The target was a DUF4440 domain-containing protein from Alphaproteobacteria.

Target sequence: MSDLRAELDAWCQSYVAAFNKEDADAIAAHWTFPAVTTQKGRSFAFKSAEHFAKNTGLLLGFYRAQRVHRVERRIEDVLSLHRDAVSMTVADAMFTDDGTEIVHWQAAYVLQRIDGQWKAVMAVADGETDAWAAHGTPLGG

Starting nanobody, numbered sequentially along the chain: EVQLVESGGGLVQAGGSLRLSCVASGISSDQDFVAWYRQPPGNERDWVATILYGLIAYADSVKGRFTVSRDNAKNTLYLQMNSLEPEDTATYYCWDVDNDIWGQGTLVTVSS

All structures and outcomes here came from computation, and none from measurement.

## Design 1: position 53

The first swap was Y to M at position 53 in CDR2. The tyrosine lay against the target's F62, E128, T129 and W132 and hydrogen-bonded to E128. Predicted binding was weaker than for the starting nanobody. No reliable complex emerged, so the lost ring and hydrogen bond were only plausible causes.

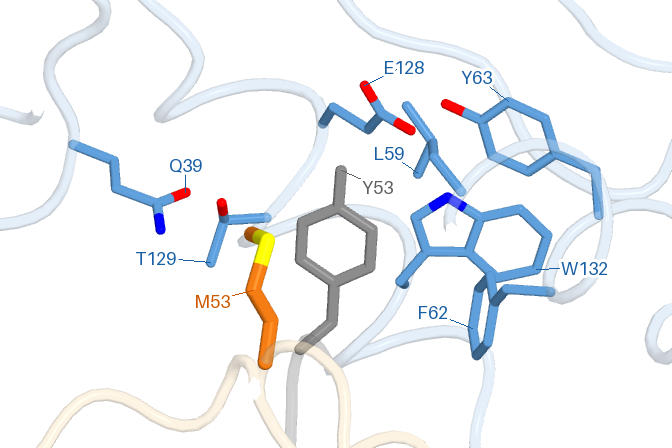
Y to M at position 53, overlaid on the earlier pose near target F62, E128 and W132, with the old side chain gray, the new one orange and target residues blue. Each close-up shows one of several predicted models, with close polar atoms joined by dashes; some don't hold up in repeat predictions, and the text doesn't count them.

## Design 2: position 33

In CDR1, F to V at position 33 replaced a ring that touched target N55 and L58. This weakened predicted binding. The variant could not be placed with confidence, perhaps because valine was too short to reach that helix.

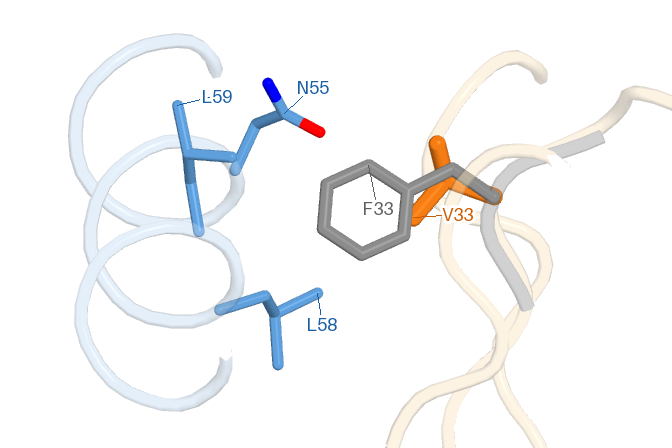
F to V at position 33, beside target N55, L58 and L59.

## Design 3: position 33

F to L at position 33 exchanged the same ring, next to target N55 and L58, for a side chain longer than valine. Predicted binding again fell below that of the start. The pose was uncertain, but the result suggested that hydrophobicity alone could not replace the flat aromatic surface.

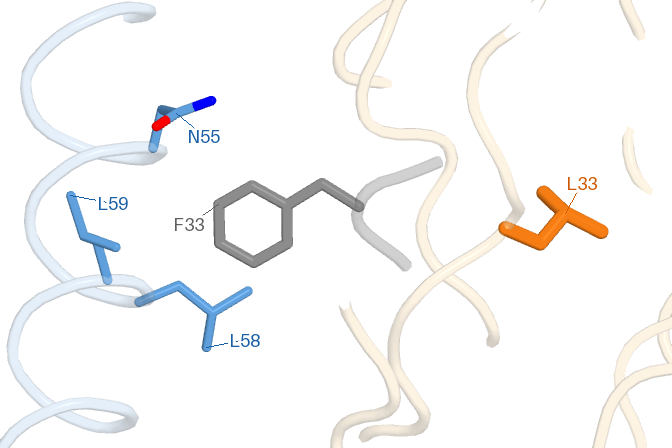
F to L at position 33, overlaid on the earlier pose beside target N55, L58 and L59.

## Design 4: position 50

T to W at position 50 enlarged a CDR2 residue that only grazed target L58. The result was weaker predicted binding. There was no dependable pose to inspect, though the indole may have needed more room than was available.

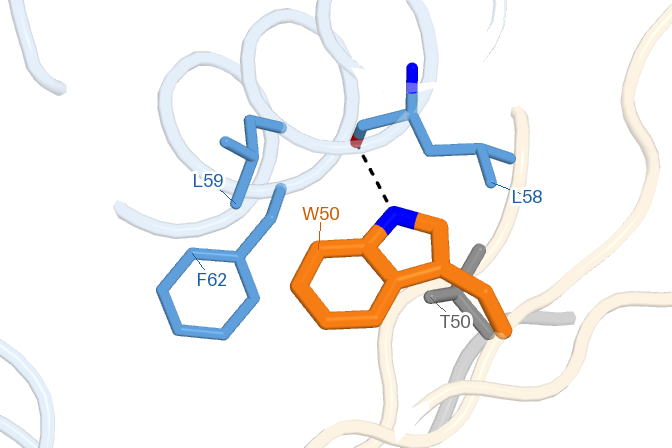
T to W at position 50, near target L58, L59 and F62.

## Design 5: positions 33, 57 and 58

Three swaps came together: F to T at position 33, A to Y at position 57 and Y to S at position 58. On the target, F33 had met N55 and L58, A57 had brushed F62, A65 and Q66, and Y58 had rested on G140. Binding was predicted to be weaker, so the start remained the running best. With no trustworthy complex, the loss could not be assigned to one swap.

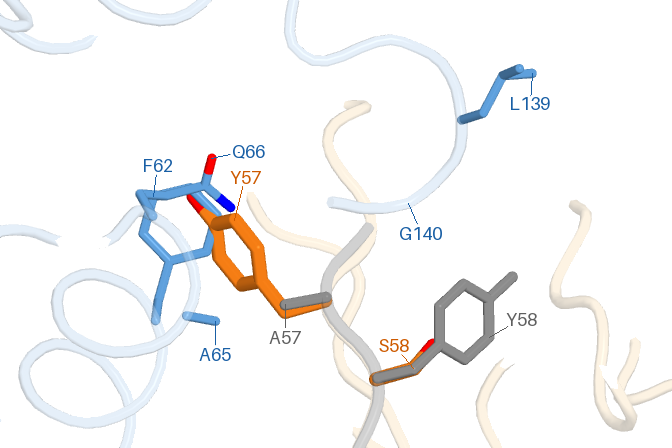
A to Y at position 57 and Y to S at position 58, overlaid on the earlier pose near target F62, A65, Q66 and G140.

## Design 6: position 52

L to Y at position 52 changed a CDR2 leucine that leaned on target F62. Predicted binding was far stronger, and this became the running best.

The tyrosine kept F62, reached target L59 and W132, and hydrogen-bonded to E128. Its ring probably bridged the hydrophobic side chains better, while its hydroxyl suited the nearby carboxylate. Elsewhere, binder D32 gained a salt bridge with target K40, and binder T50 settled against target L58.

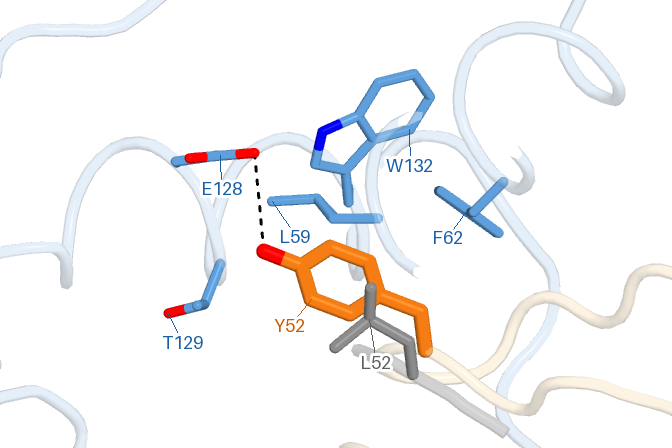
L to Y at position 52, among target L59, F62, E128 and W132.

## Design 7: positions 33, 55 and 99

With Y52 carried forward, this design combined F to L at position 33, L to F at position 55 and N to G at position 99. F33 had contacted target N55, L58 and L59; binder L55 had touched F62, W132 and G136; and N99 in CDR3 had met F44. Predicted binding weakened sharply, and no convincing pose was found. Leucine at 33 had already fared poorly alone, but any of the three could have contributed.

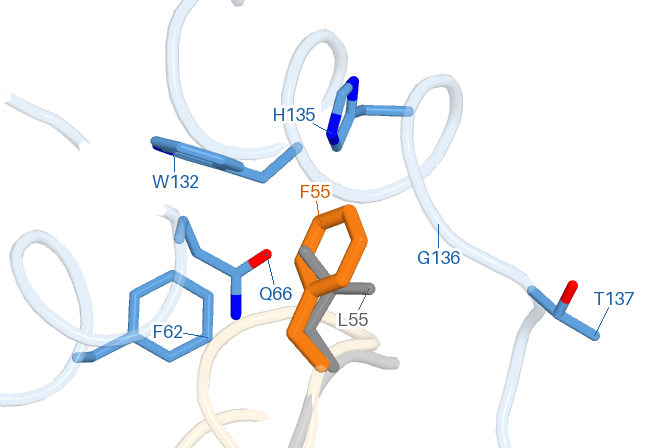
L to F at position 55, overlaid on the earlier pose near target F62, W132 and G136.

## Design 8: position 54

G to T at position 54 added a side chain where CDR2 skimmed target T137, P138 and L139. Predicted binding came out weaker than for the running best. Threonine made contact with P138, but binder T50 lost target L58. A branched residue may have disturbed a loop shape that glycine allowed.

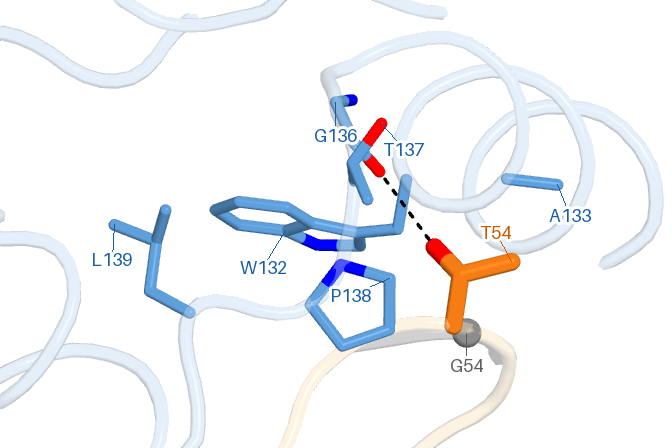
G to T at position 54, beside target T137, P138 and L139.

## Design 9: position 33

F to W at position 33 enlarged the ring lying against target N55, L58 and L59. Predicted binding was much weaker, and design 6 stayed the running best. The complex was too uncertain for contacts to explain why, though the indole may have been hard to accommodate in this sequence.

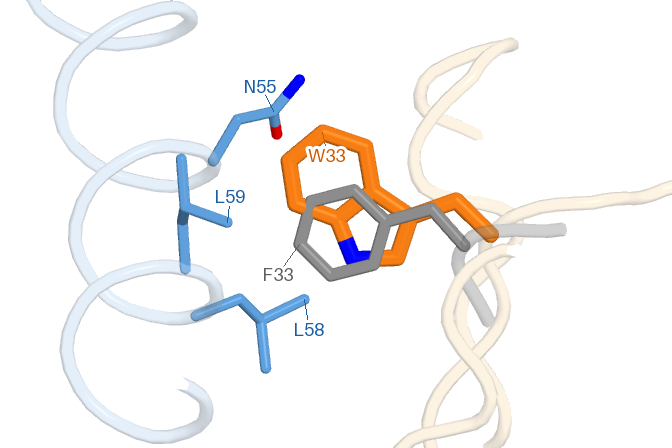
F to W at position 33, near target N55, L58 and L59.

## Design 10: positions 53, 56 and 98

The swaps were Y to M at position 53, I to T at position 56 and D to Y at position 98. In the running best, Y53 touched target Q39, K40 and T129, with a hydrogen bond to Q39. I56 lay on target L139, while D98 contacted target F44 and hydrogen-bonded to N55. Together they gave stronger predicted binding, and all three were carried forward.

M53 nestled against target T129, W132 and A133, T56 made a backbone hydrogen bond with Q66, and Y98 kept F44 but gave up the bond to N55. No swap could be credited alone. Methionine at 53 had been unfavorable in design 1, so perhaps Y52 had made a second ring dispensable, or the other swaps outweighed its cost.

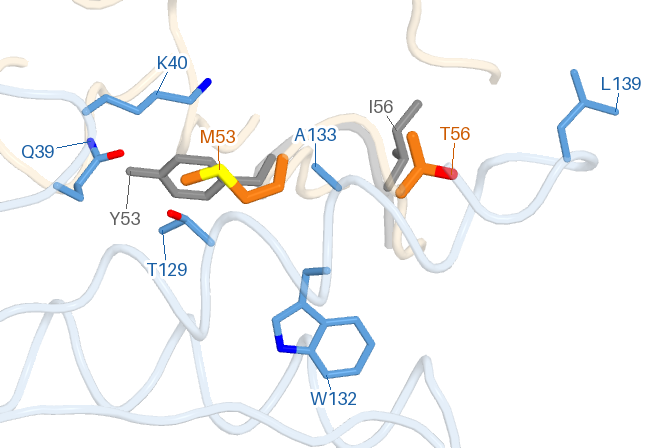
Y to M at position 53 and I to T at position 56, near target Q39, T129, W132, A133 and L139.

## Design 11: position 53

M to W at position 53 replaced the methionine resting on target T129, W132 and A133. Against design 10, predicted binding was weaker. Tryptophan kept T129 but otherwise faced target Q39, K40 and F44. Although binder F33 and Y98 gained contacts, the D32 salt bridge, the T56 hydrogen bond and Y52's contact with target W132 disappeared. The bulky ring probably drew CDR2 away from W132.

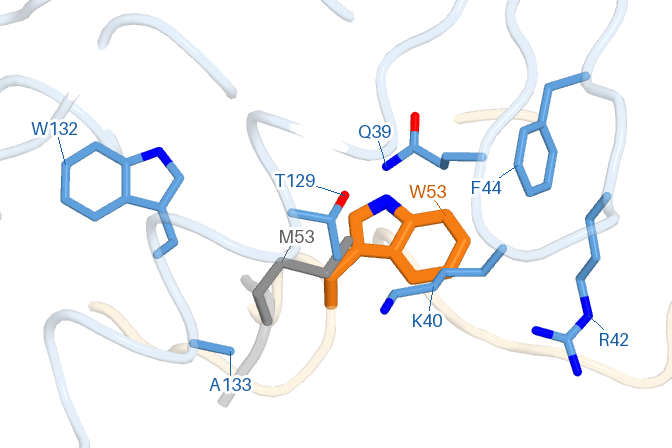
M to W at position 53, among target Q39, K40, F44, T129 and W132.

## Design 12: position 55

L to M at position 55 altered a CDR2 leucine seated against target F62, W132, H135 and G136. Binding was predicted to be far weaker. Methionine kept those partners and added Q66, but binder T56 lost its bond to Q66 and binder A57 lost F62. Leucine's compact branch may have fitted better, though the contacts did not fully explain so large a drop.

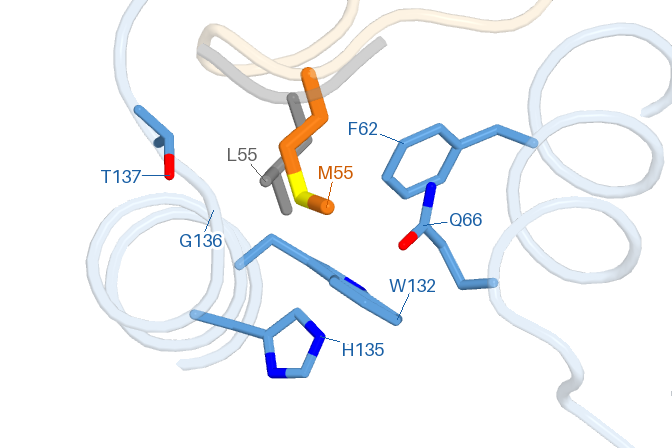
L to M at position 55, near target F62, Q66, W132 and H135.

## Design 13: position 33

F to V at position 33 was tried on design 10, where the ring touched target L58 and L59. A large loss in predicted binding followed, with no reliable pose. As in design 2, valine probably covered too little of the leucine patch.

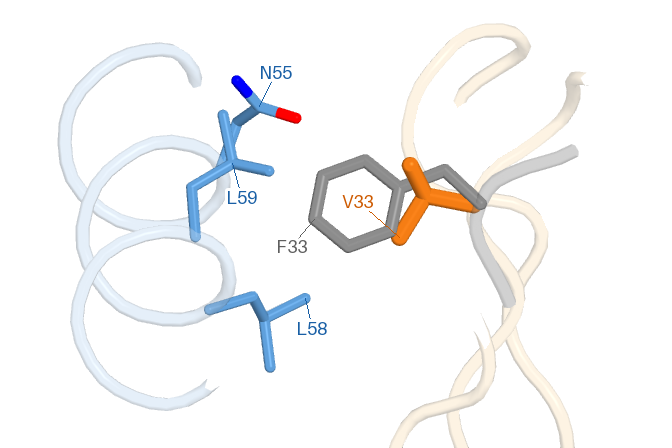
F to V at position 33, facing target N55, L58 and L59.

## Design 14: position 57

A to M at position 57 lengthened a small CDR2 residue next to target F62. This made predicted binding much weaker. Methionine reached target G61, F62 and A65, yet binder M53 and L55 both lost target W132, and binder A35 lost L58. The extra bulk seemed to prop the loop away from more useful contacts.

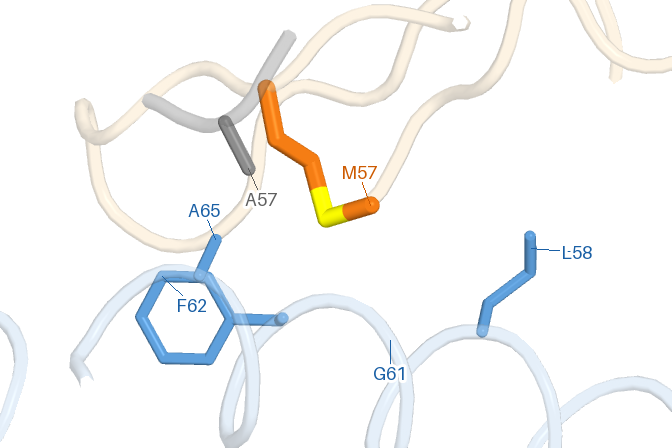
A to M at position 57, against target G61, F62 and A65.

## Design 15: position 33

F to W at position 33 was made on design 10, whose phenylalanine contacted target L58 and L59. Predicted binding was stronger, and W33 joined the running best.

Tryptophan kept both leucines and hydrogen-bonded to target N55, although binder A57 and V97 lost contact with F62 and L58, respectively. Only the three swaps of design 10 separated this from design 9. One possible explanation was that removing binder D98 had freed N55 to accept a bond from the indole NH, which phenylalanine lacks.

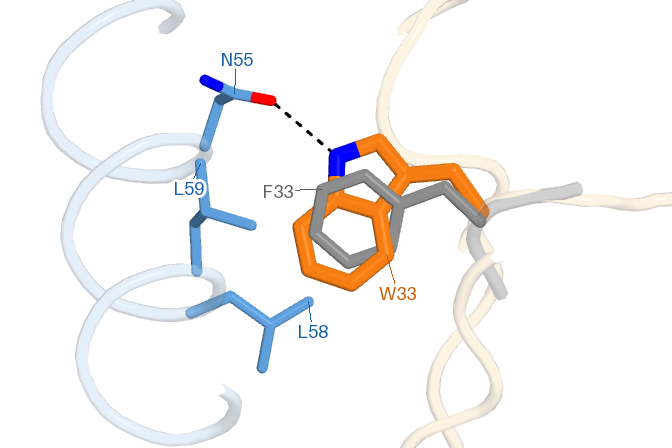
F to W at position 33, alongside target N55, L58 and L59.

## Design 16: positions 34, 55 and 99

This design combined V to A at position 34, L to G at position 55 and N to H at position 99. V34 had no consistent target partner, L55 touched target F62, W132 and G136, and N99 met target F44. Predicted binding was far weaker than for design 15.

A34 and H99 made no lasting contact, G55 merely brushed target F62 and P138, and the D32 salt bridge gave way to one between binder D30 and target R42. Losing the leucine was a likely contributor, but it was not isolated here.

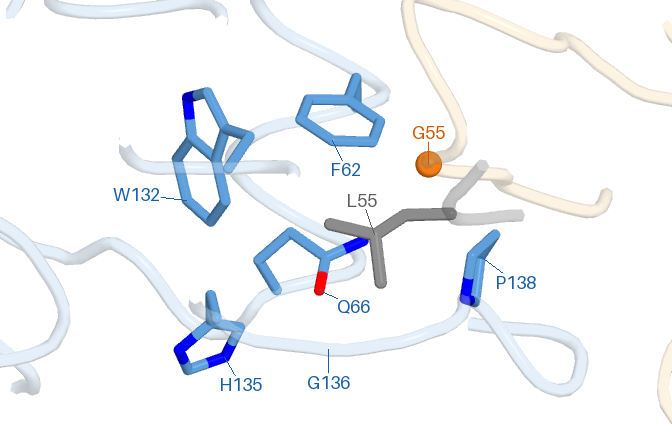
L to G at position 55, near target F62, W132, G136 and P138.

## Design 17: position 55

L to A at position 55 trimmed only the leucine that touched target F62, W132 and G136. Predicted binding weakened greatly. Alanine retained just F62, while binder W33 lost its hydrogen bond to target N55 and binder N99 lost F44. A methyl group was apparently too short to span F62 and W132.

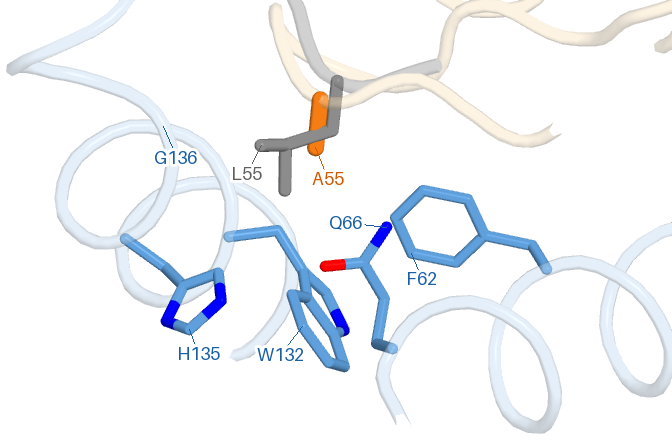
L to A at position 55, beside target F62, W132 and G136.

## What the predictions favored

Design 15 was the best overall, with a confidently modelled interface and far stronger predicted binding than the start. It carried W33, Y52, M53, T56 and Y98.

Final sequence: EVQLVESGGGLVQAGGSLRLSCVASGISSDQDWVAWYRQPPGNERDWVATIYMGLTAYADSVKGRFTVSRDNAKNTLYLQMNSLEPEDTATYYCWDVYNDIWGQGTLVTVSS

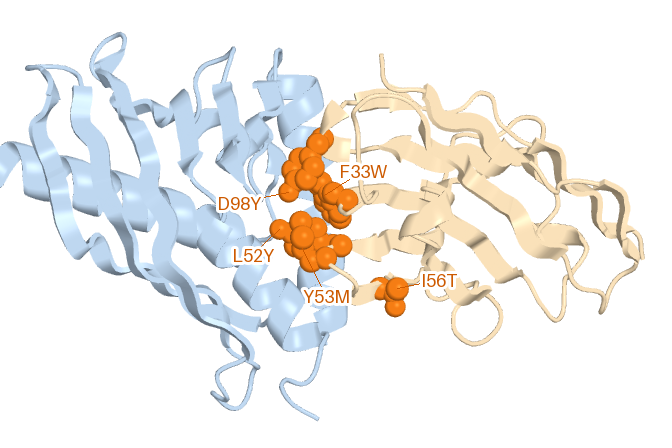
The whole final complex, with the target pale blue, the binder pale orange and side chains that differ from the start as orange spheres.

The predictions favored well-fitted hydrophobic cover over the target's helical L58, L59, F62 and W132. That meant tyrosine at binder position 52, the clearest single gain, and leucine at 55. Position 33 needed an aromatic ring, with tryptophan preferred only once M53, T56 and Y98 were present. In that setting, methionine also suited position 53 better than tryptophan.

Around this core, binder D32 and D100 formed salt bridges with target K40 and K54, and binder T56 and V97 made backbone hydrogen bonds with Q66 and H51. Binder W95 lay on target K54 and L58, while Y98 and N99 covered F44. None of these binder positions was tested alone.

The predictions disfavored smaller side chains at 33 or 55, methionine at 55, and the bulkier residues tried at 50, 54 and 57. New contacts tended not to pay when CDR2 lost part of its hold on the target's W132.